Minibinder design against transcription antitermination protein NusB

Target, NusB: MKLKEKRELLFRLLFGQSFHVNQCLDKEEIEVFTKEEKAISEADKDLVLKEIMEIKANLPEIDERIDRKVERWNTKTMARVELAILRLMVYELFYKKETPVRVLANDAVRLATSYGQEASYRFVNGALAKILEELPNEEDNGQSID

Starting binder: MKKLTPEQQKALKKLEEIAEGLVSGKITDFKKAAEEIQKIAKENGVDLENFDEEQLKELKKNGKTAFKMIIVVYFKMN

Structure prediction before any mutation:
């Protein structure tokens, strides 16, 4: 399974949690959230399950980081698509640390465009820019090179 | 993956029409929409009691693709 496909599956699982459609978070639910055309191996299901559980275990801290950086909206009031994207991106940026910021930003826009309202990508981009200020050695004054 | 019966496909089509009406603003009575969604699901063996008026308002904030995904997932889980 490609990393982009895994991120989309994780997003779909996180979004579904807001509507109580995937309460057990087991391999059966993971398979249901996978696009029908795609086979998913047992190893990939194990990895997705591990990552979704890591997100949930750290959710209060993840949400607090989001809440600290958004001004008029918060994790209780923003659209559930936007929340699921930001939760996934905070996890990728601060917990996994395996994917370049540019790649994650592009995927956040794609997910917001695919699943959100017409303005969702603008909100997600703005929120991510502020969240990125908290990265170690990634605190950006708009000019830093890594 | 379990194939949907013709009856389930017909039910999904009705649910998609309700979703489109809510998103477009053609349907404004969220309570009635939630009751109709729950009724259609129940007739097809799917429990959507969690999809009350408040959940439906929240789901509408996100767009048609997200709406459709949640409904399809519910049918596949049953």
């Amino acid at each position: 399974m490609k990393l982009k496909e895994k991120r989309e599956l994780l997003f779909r699982l996180l979004f579904g949690q807001s509507f109580h459609v995937n309460q057990c978070l087991d391999k059966e639910e993971i398979e249901v959230f996978t696009k029908e055309e795609k086979a998913i191996s047992e190893a990939d299901k194990d990895l997705v399950l591990k990552e979704i559980m890591e997100i949930k275990a750290n959710l209060p801290e993840i949400d607090e980081r989001i809440d600290r950086k958004v001004e008029r909206w918060n994790t209780k009031t923003m659209a559930r698509v936007e929340l699921a994207i930001l939760r996934l991106m905070v996890y990728e940026l601060f917990y996994k640390k395996e994917t370049p910021v540019r790649v994650l930003a592009n995927d956040a826009v794609r997910l917001a465009t695919s699943y959100g309202q017409e303005a969702s990508y603008r909100f997600v981009n703005g929120a991510l820019a502020k969240i990125l200020e908290e990265l170690p050695n990634e605190e950006d004054n708009g000019q830093s090179i890594d | 993956m379990k194939k949907l019966t013709p009856e389930q496909q017909k039910a999904l089509k009705k649910l998609e029409e309700i979703a489109e009406g809510l998103v477009s603003g053609k349907i404004t009575d969220f309570k009635k929409a939630a009751e109709e969604i729950q009724k259609i699901a129940k007739e097809n063996g799917v429990d959507l009691e969690n999809f009350d008026e408040e959940q439906l308002k929240e789901l509408k904030k996100n767009g048609k693709t997200a709406f459709k995904m949640i409904i399809v997932v519910y049918f596949k889980m049953n």

All structures, and all verdicts on whether a replacement helped binding, hurt it or left it alone, were computed rather than measured.

1. The binder replacements N50H, Q55V and K76Y together ranked better than the starting design, and this candidate became the incumbent. On helix 4, Y76 lay against target V32 as the lysine had, and its ring may have offered a better nonpolar surface. Binder positions 50 and 55 stayed peripheral, now grazing only target F19, while binder L59 lost contact with target F15. No single replacement could be credited.

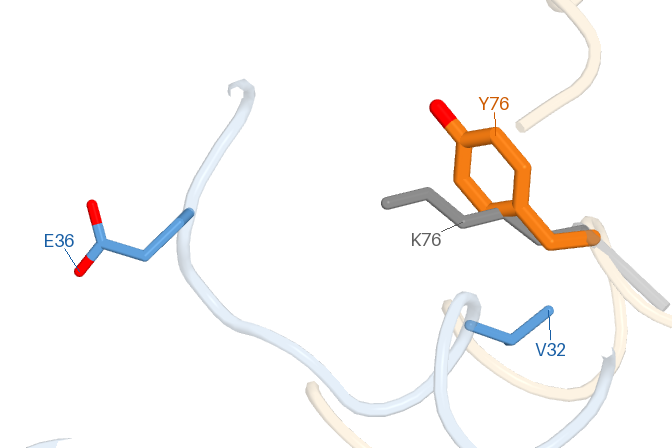
K76Y beside target V32 and E36, with the old side chain gray, the new one orange and target residues blue. The close-ups each come from a single predicted structure, whose polar contacts are dashed; the discussion ignores those that don't recur across predictions.

2. With L59M and A66V, predicted affinity fell sharply. In the incumbent, L59 on helix 3 rested on target F19, and A66 on helix 4 sat against target F15 and Y115. The candidate could not be placed reliably on NusB. A branched valine may have been too large for the space alanine filled, although the methionine could also have contributed.

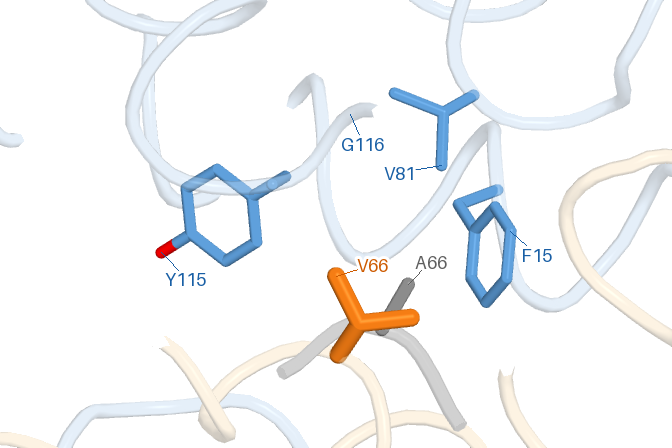
A66V with target F15, V81, Y115 and G116.

3. A66E, V73A and M77L were predicted to be strongly deleterious. Binder A66 had adjoined target F15 and Y115, V73 had covered target V32 and F33, and M77 had met target V32. No dependable binding arrangement emerged for the candidate. Putting a carboxylate against aromatic rings while trimming a hydrophobic contact at 73 was a plausible cause.

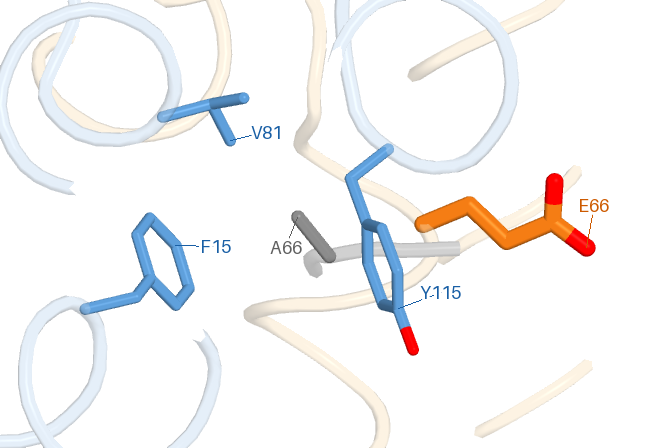
A66E laid onto the earlier design's pose, with target F15, V81 and Y115.

4. The candidate carrying V55T, Y76R and M77F ranked far worse. Binder T55 settled against target F19, and F77 reached target E29 as well as V32. R76, however, held no lasting contact where tyrosine had leaned on target V32. With contacts both gained and lost, the size of the drop was not readily explained.

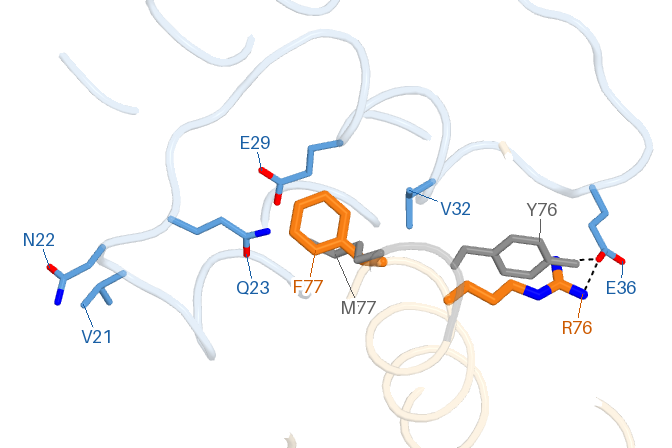
M77F and Y76R with target V21, N22, E29, V32 and E36.

5. V55M, N62W and V73A were expected to reduce affinity greatly. In the binder loop between helices 3 and 4, N62 had hydrogen-bonded to the backbone of target R80 and V81. Tryptophan gave up those bonds and reached target F19, as did M55, while binder E58 and L59 both came off F19. A73 kept target F33 but lost V32. The larger side chains may have displaced useful neighbours, and new contacts from binder M69 and I70 to target F33 did not compensate.

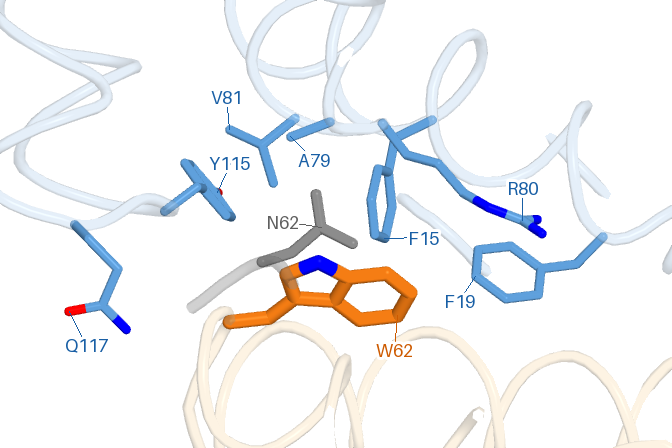
N62W among target F15, F19, R80, V81 and Y115.

6. Predicted affinity rose with M69L and Y76R, and both were carried forward. Binder L69 lay against target R12 and F15, as methionine had. R76 retained the contact with target V32 and added hydrogen bonds to the backbone of target V32 and T34, which may have outweighed its closeness to the like-charged target R12. The same arginine had found no steady partner in candidate 4, so its behaviour apparently depended on the surrounding residues.

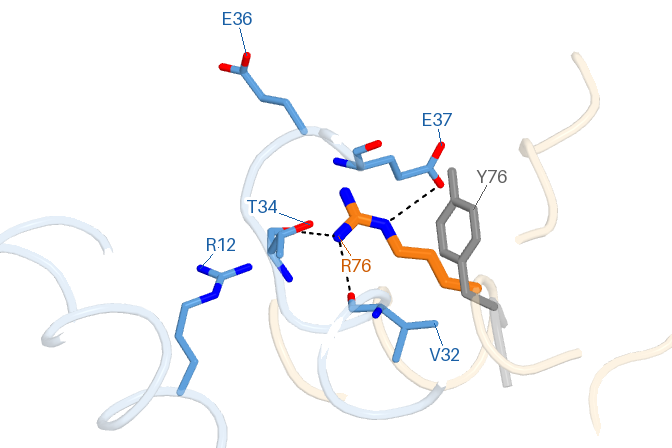
Y76R with target R12, V32, T34, E36 and E37.

7. M1L and T65E were predicted to be beneficial and joined the incumbent. The binder's first residue moved from target E31 to V32, a more natural partner for a hydrophobic side chain. E65 stayed against target Y115 but lost threonine's hydrogen bond to the backbone of target S114. Meanwhile, binder G63 gained a main-chain hydrogen bond with Y115, and binder A66 regained a contact with it that had lapsed in candidate 6. Better seating around this tyrosine may have mattered, though neither replacement was tested alone.

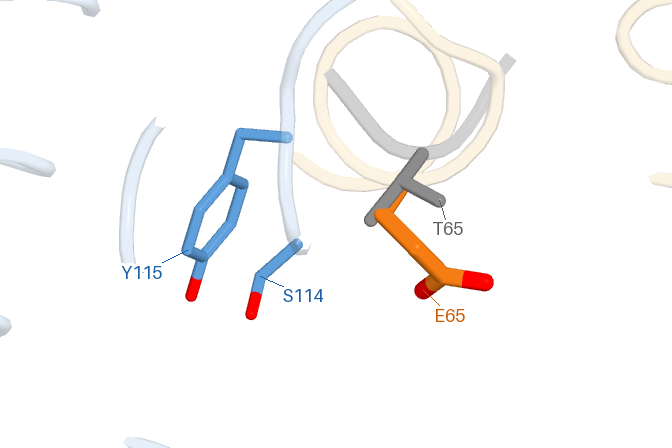
T65E beside target S114 and Y115.

8. L59M, A66H and V73I sent predicted affinity steeply down. The incumbent's L59 had touched target F19, its A66 target F15 and Y115, and its V73 target V21, V32 and F33. The candidate gave no trustworthy complex for comparison. Histidine and isoleucine both added bulk at positions already in contact, which suggested crowding.

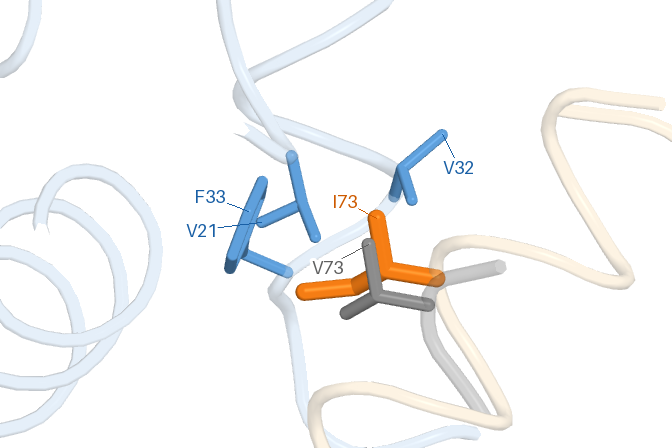
V73I laid onto the earlier design's pose, with target V21, V32 and F33.

9. V55Q and M77L were predicted to be highly damaging. Restoring the original glutamine at binder position 55 gave only glancing contact with target F19 and H20, where valine had held none steadily. L77 kept target V32 but lost methionine's contact with target V21. Binder A66 also parted from target Y115, while binder R76 gained a salt bridge to target E37. These modest shifts did not clearly account for so large a fall.

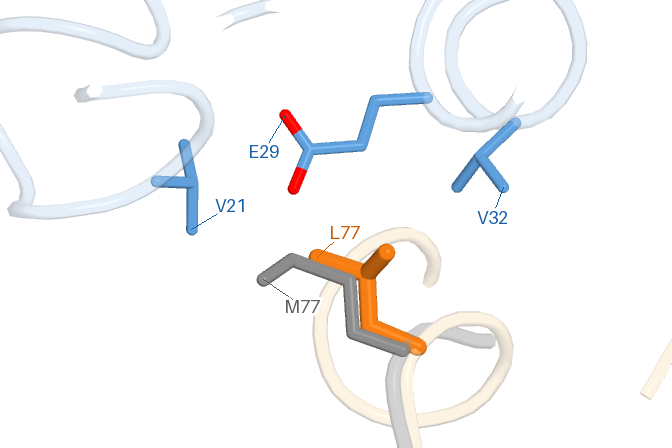
M77L with target V21, E29 and V32.

10. I71L, Y74K and M77L were expected to enhance affinity, and all three were kept. Binder position 71 had no stable contact before or after. K74 remained on target V21 but lost tyrosine's hydrogen bond to the backbone of target F19. L77 exchanged target V21 for N22 and E29 while holding V32, and binder L1 gained target E37. Leucine at 77 was therefore acceptable in this setting, which pointed to V55Q, or to that particular pairing, as the trouble in candidate 9.

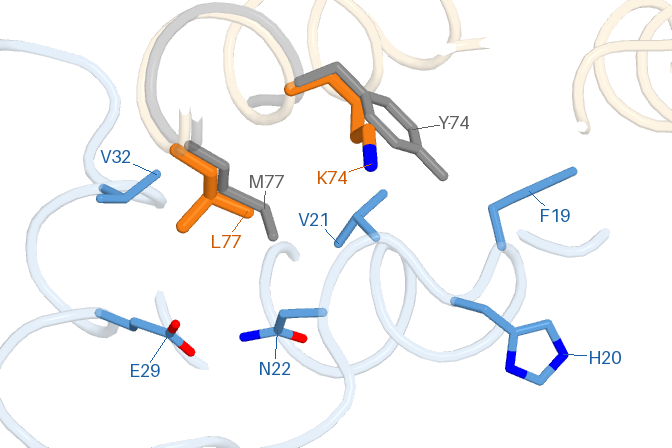
M77L and Y74K with target F19, V21, N22, E29 and V32.

11. The combination of L1F, A66P and L69E ranked far below the incumbent. Binder F1 traded target V32 and E37 for E31. E69 formed a salt bridge with target R12 but abandoned leucine's contact with target F15. P66 still met target F15 and Y115 and added V81, yet the backbone hydrogen bonds from binder K60 to target Q117 and from binder G63 to target Y115 disappeared. Proline may have distorted the adjoining loop, and the new charge pair may have been a poor exchange for nonpolar packing.

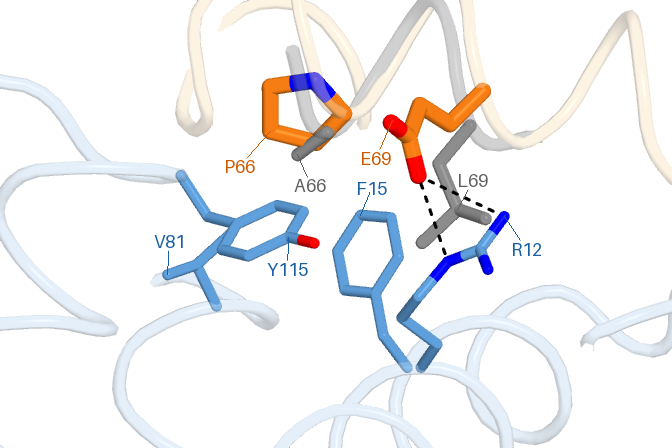
A66P and L69E with target R12, F15, V81 and Y115.

12. Predicted affinity fell heavily with E58V, L69S and L77F. The binder adopted a different orientation. On helix 3, E58 had touched target F19 and formed a salt bridge with target R80, whereas V58 lay on target F15 and V81. S69 left target R12 and F15 for F33, and F77 merely brushed target D26. Removing both a charge pair and a central hydrophobic side chain probably loosened the original arrangement.

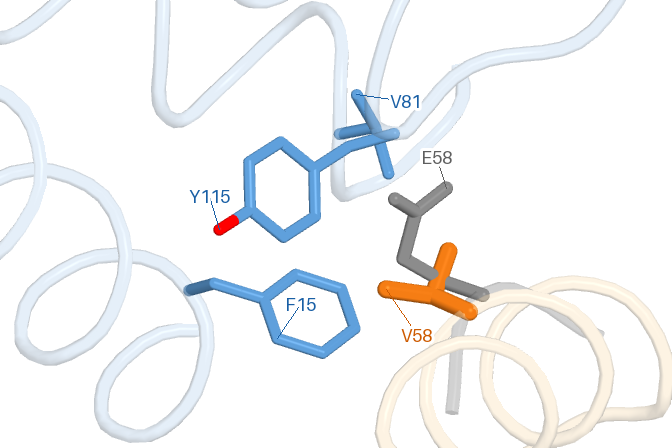
E58V with target F15, V81 and Y115, the old binder laid onto the new pose.

13. L59D, K74R and R76F were predicted to be severely deleterious. Binder D59 lost target F19, R74 lost target V21, and F76 stayed on target V32 without arginine's hydrogen bonds. The binder shifted, and its E58 no longer lay against target F19 or R80. Aspartate was chemically a poor partner for a phenyl ring, but its share of the loss could not be separated.

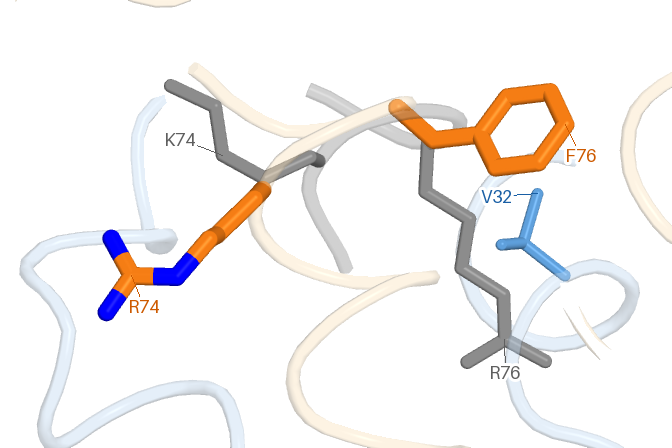
R76F and K74R with target V32, the old binder laid onto the new pose.

14. K2A and K3M were predicted to be neutral, so the incumbent stood. Neither lysine near the binder's N terminus had made a persistent contact. A2 made none either, and M3 only skimmed target E37, consistent with these side chains contributing little to the interface.

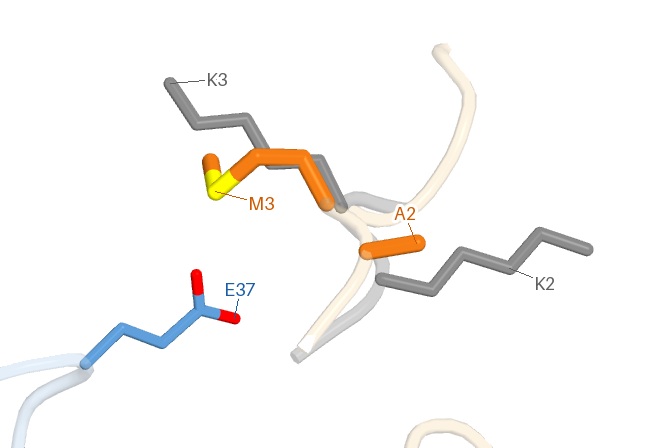
K3M and K2A with target E37.

15. A large drop in predicted affinity followed E58K, A66E and L77F. The candidate's placement was too uncertain to read contacts from. Lysine put a positive charge where binder E58 had paired with target R80, and glutamate again replaced the alanine beside target F15 and Y115. Either could have been disruptive, as could a bulky ring where binder L77 had fitted against target N22, E29 and V32.

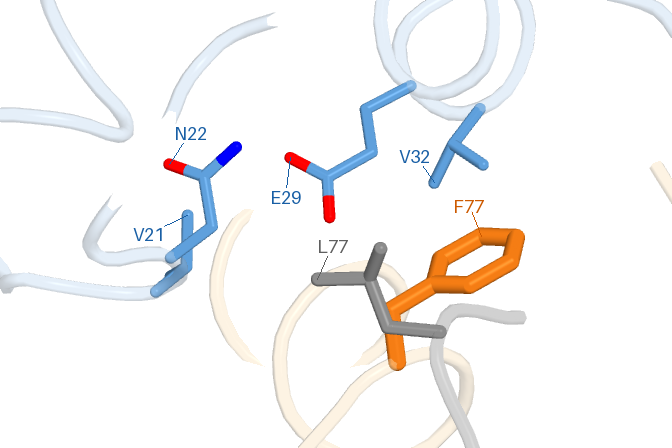
L77F laid onto the earlier design's pose, with target V21, N22, E29 and V32.

16. N62A and L69M were predicted to be tolerated, ranking about level with the incumbent, and were not adopted. Binder A62 kept target F15 but lost the hydrogen bonds to the backbone of target R80 and V81, while M69 matched leucine's contacts. Binder H50 gained a hydrogen bond to the backbone of target F19, and binder L77 reached target V21, possibly compensating. Losing asparagine's bonds was thus unlikely to be the whole explanation for candidate 5.

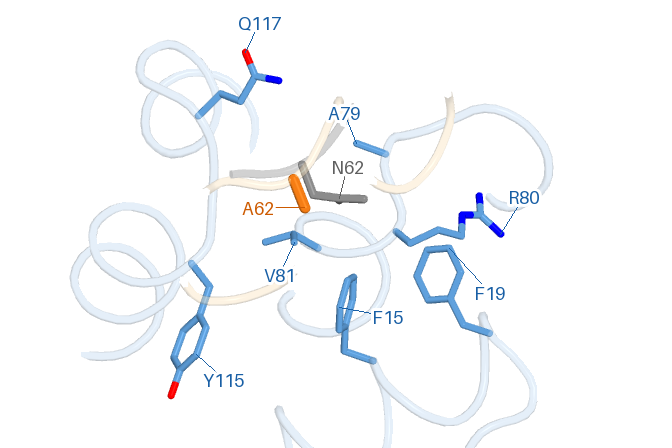
N62A among target F15, F19, R80, V81 and Y115.

17. The candidate with V55I, L59F and L77Y ranked much worse. In the incumbent, V55 had grazed target F19, L59 had rested on it, and L77 had met target N22, E29 and V32. Modelling found no convincing complex after the changes. All three replacements were larger, so the aromatic rings in particular may have overfilled spaces suited to leucine.

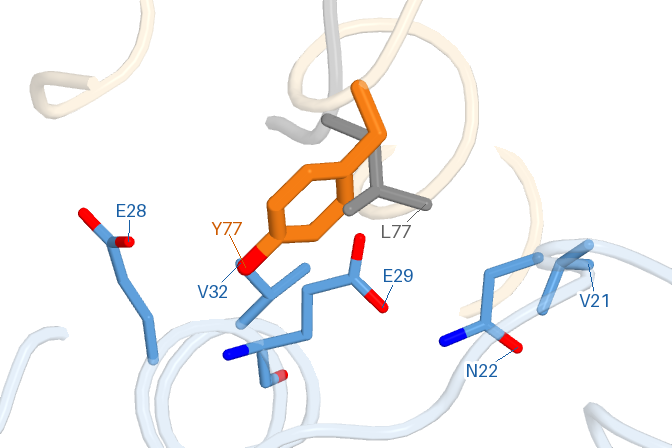
L77Y laid onto the earlier design's pose, with target V21, N22, E29 and V32.

18. L1Q and K61L were expected to reduce affinity drastically. Binder L1 had touched target V32 and E37, and the backbone of binder K61 had hydrogen-bonded to target Q117. The candidate had no well-defined position on NusB. Glutamine may have weakened the nonpolar contact, but a backbone bond need not depend on its side chain, so the old contacts explained the result only in part.

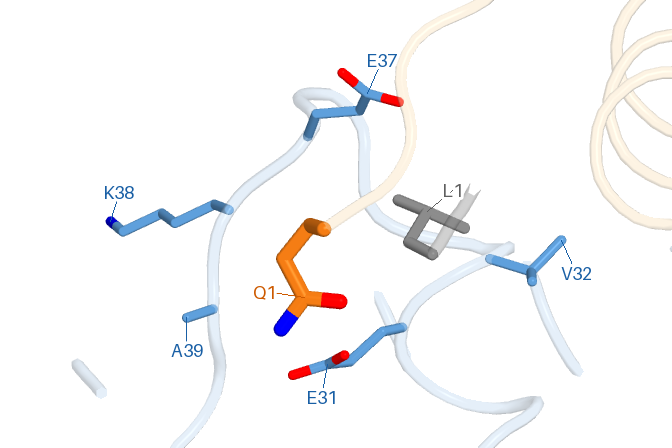
L1Q laid onto the earlier design's pose, with target E31, V32 and E37.

The best design overall was candidate 10, which ranked far better than the start and had a confidently predicted interface. It carried M1L, N50H, Q55V, T65E, M69L, I71L, Y74K, K76R and M77L.

Its sequence: LKKLTPEQQKALKKLEEIAEGLVSGKITDFKKAAEEIQKIAKENGVDLEHFDEEVLKELKKNGKEAFKLILVVKFRLN

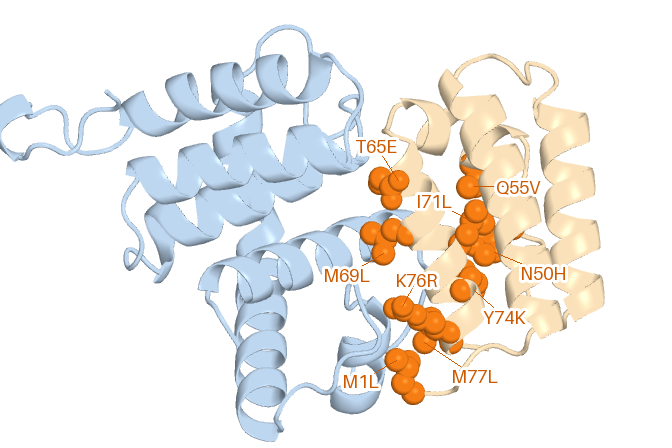
The whole final complex, with NusB pale blue, the binder pale orange and side chains that differ from the start as orange spheres.

The predictions favored a binder that covered target F15, F19, V21, V32 and F33 with medium-sized aliphatic side chains: L59 on helix 3, and L69, I70, V73 and L77 on helix 4. Methionine also served at 69, and binder L1 added contact with target V32. Beside target F15 and Y115, they favored a small alanine at binder position 66. Every candidate with valine, glutamate, histidine or proline there ranked far worse, though each carried other replacements too.

Around this nonpolar centre, the predictions favored an acidic residue at binder position 58 facing target R80, and arginine at 76 bonding to the backbone of target V32 and T34. They also favored keeping the binder backbone at 60, 61 and 63 within hydrogen-bonding reach of target Q117 and Y115, with binder E65 against that tyrosine. Binder position 62 accepted asparagine or alanine, and positions 2 and 3 appeared free to vary. As far as combined replacements could show, the things to avoid were added bulk at 62 or 66, aromatic rings at 59 or 77, charged or small polar residues at 59 or 69, and loss of the negative charge at 58.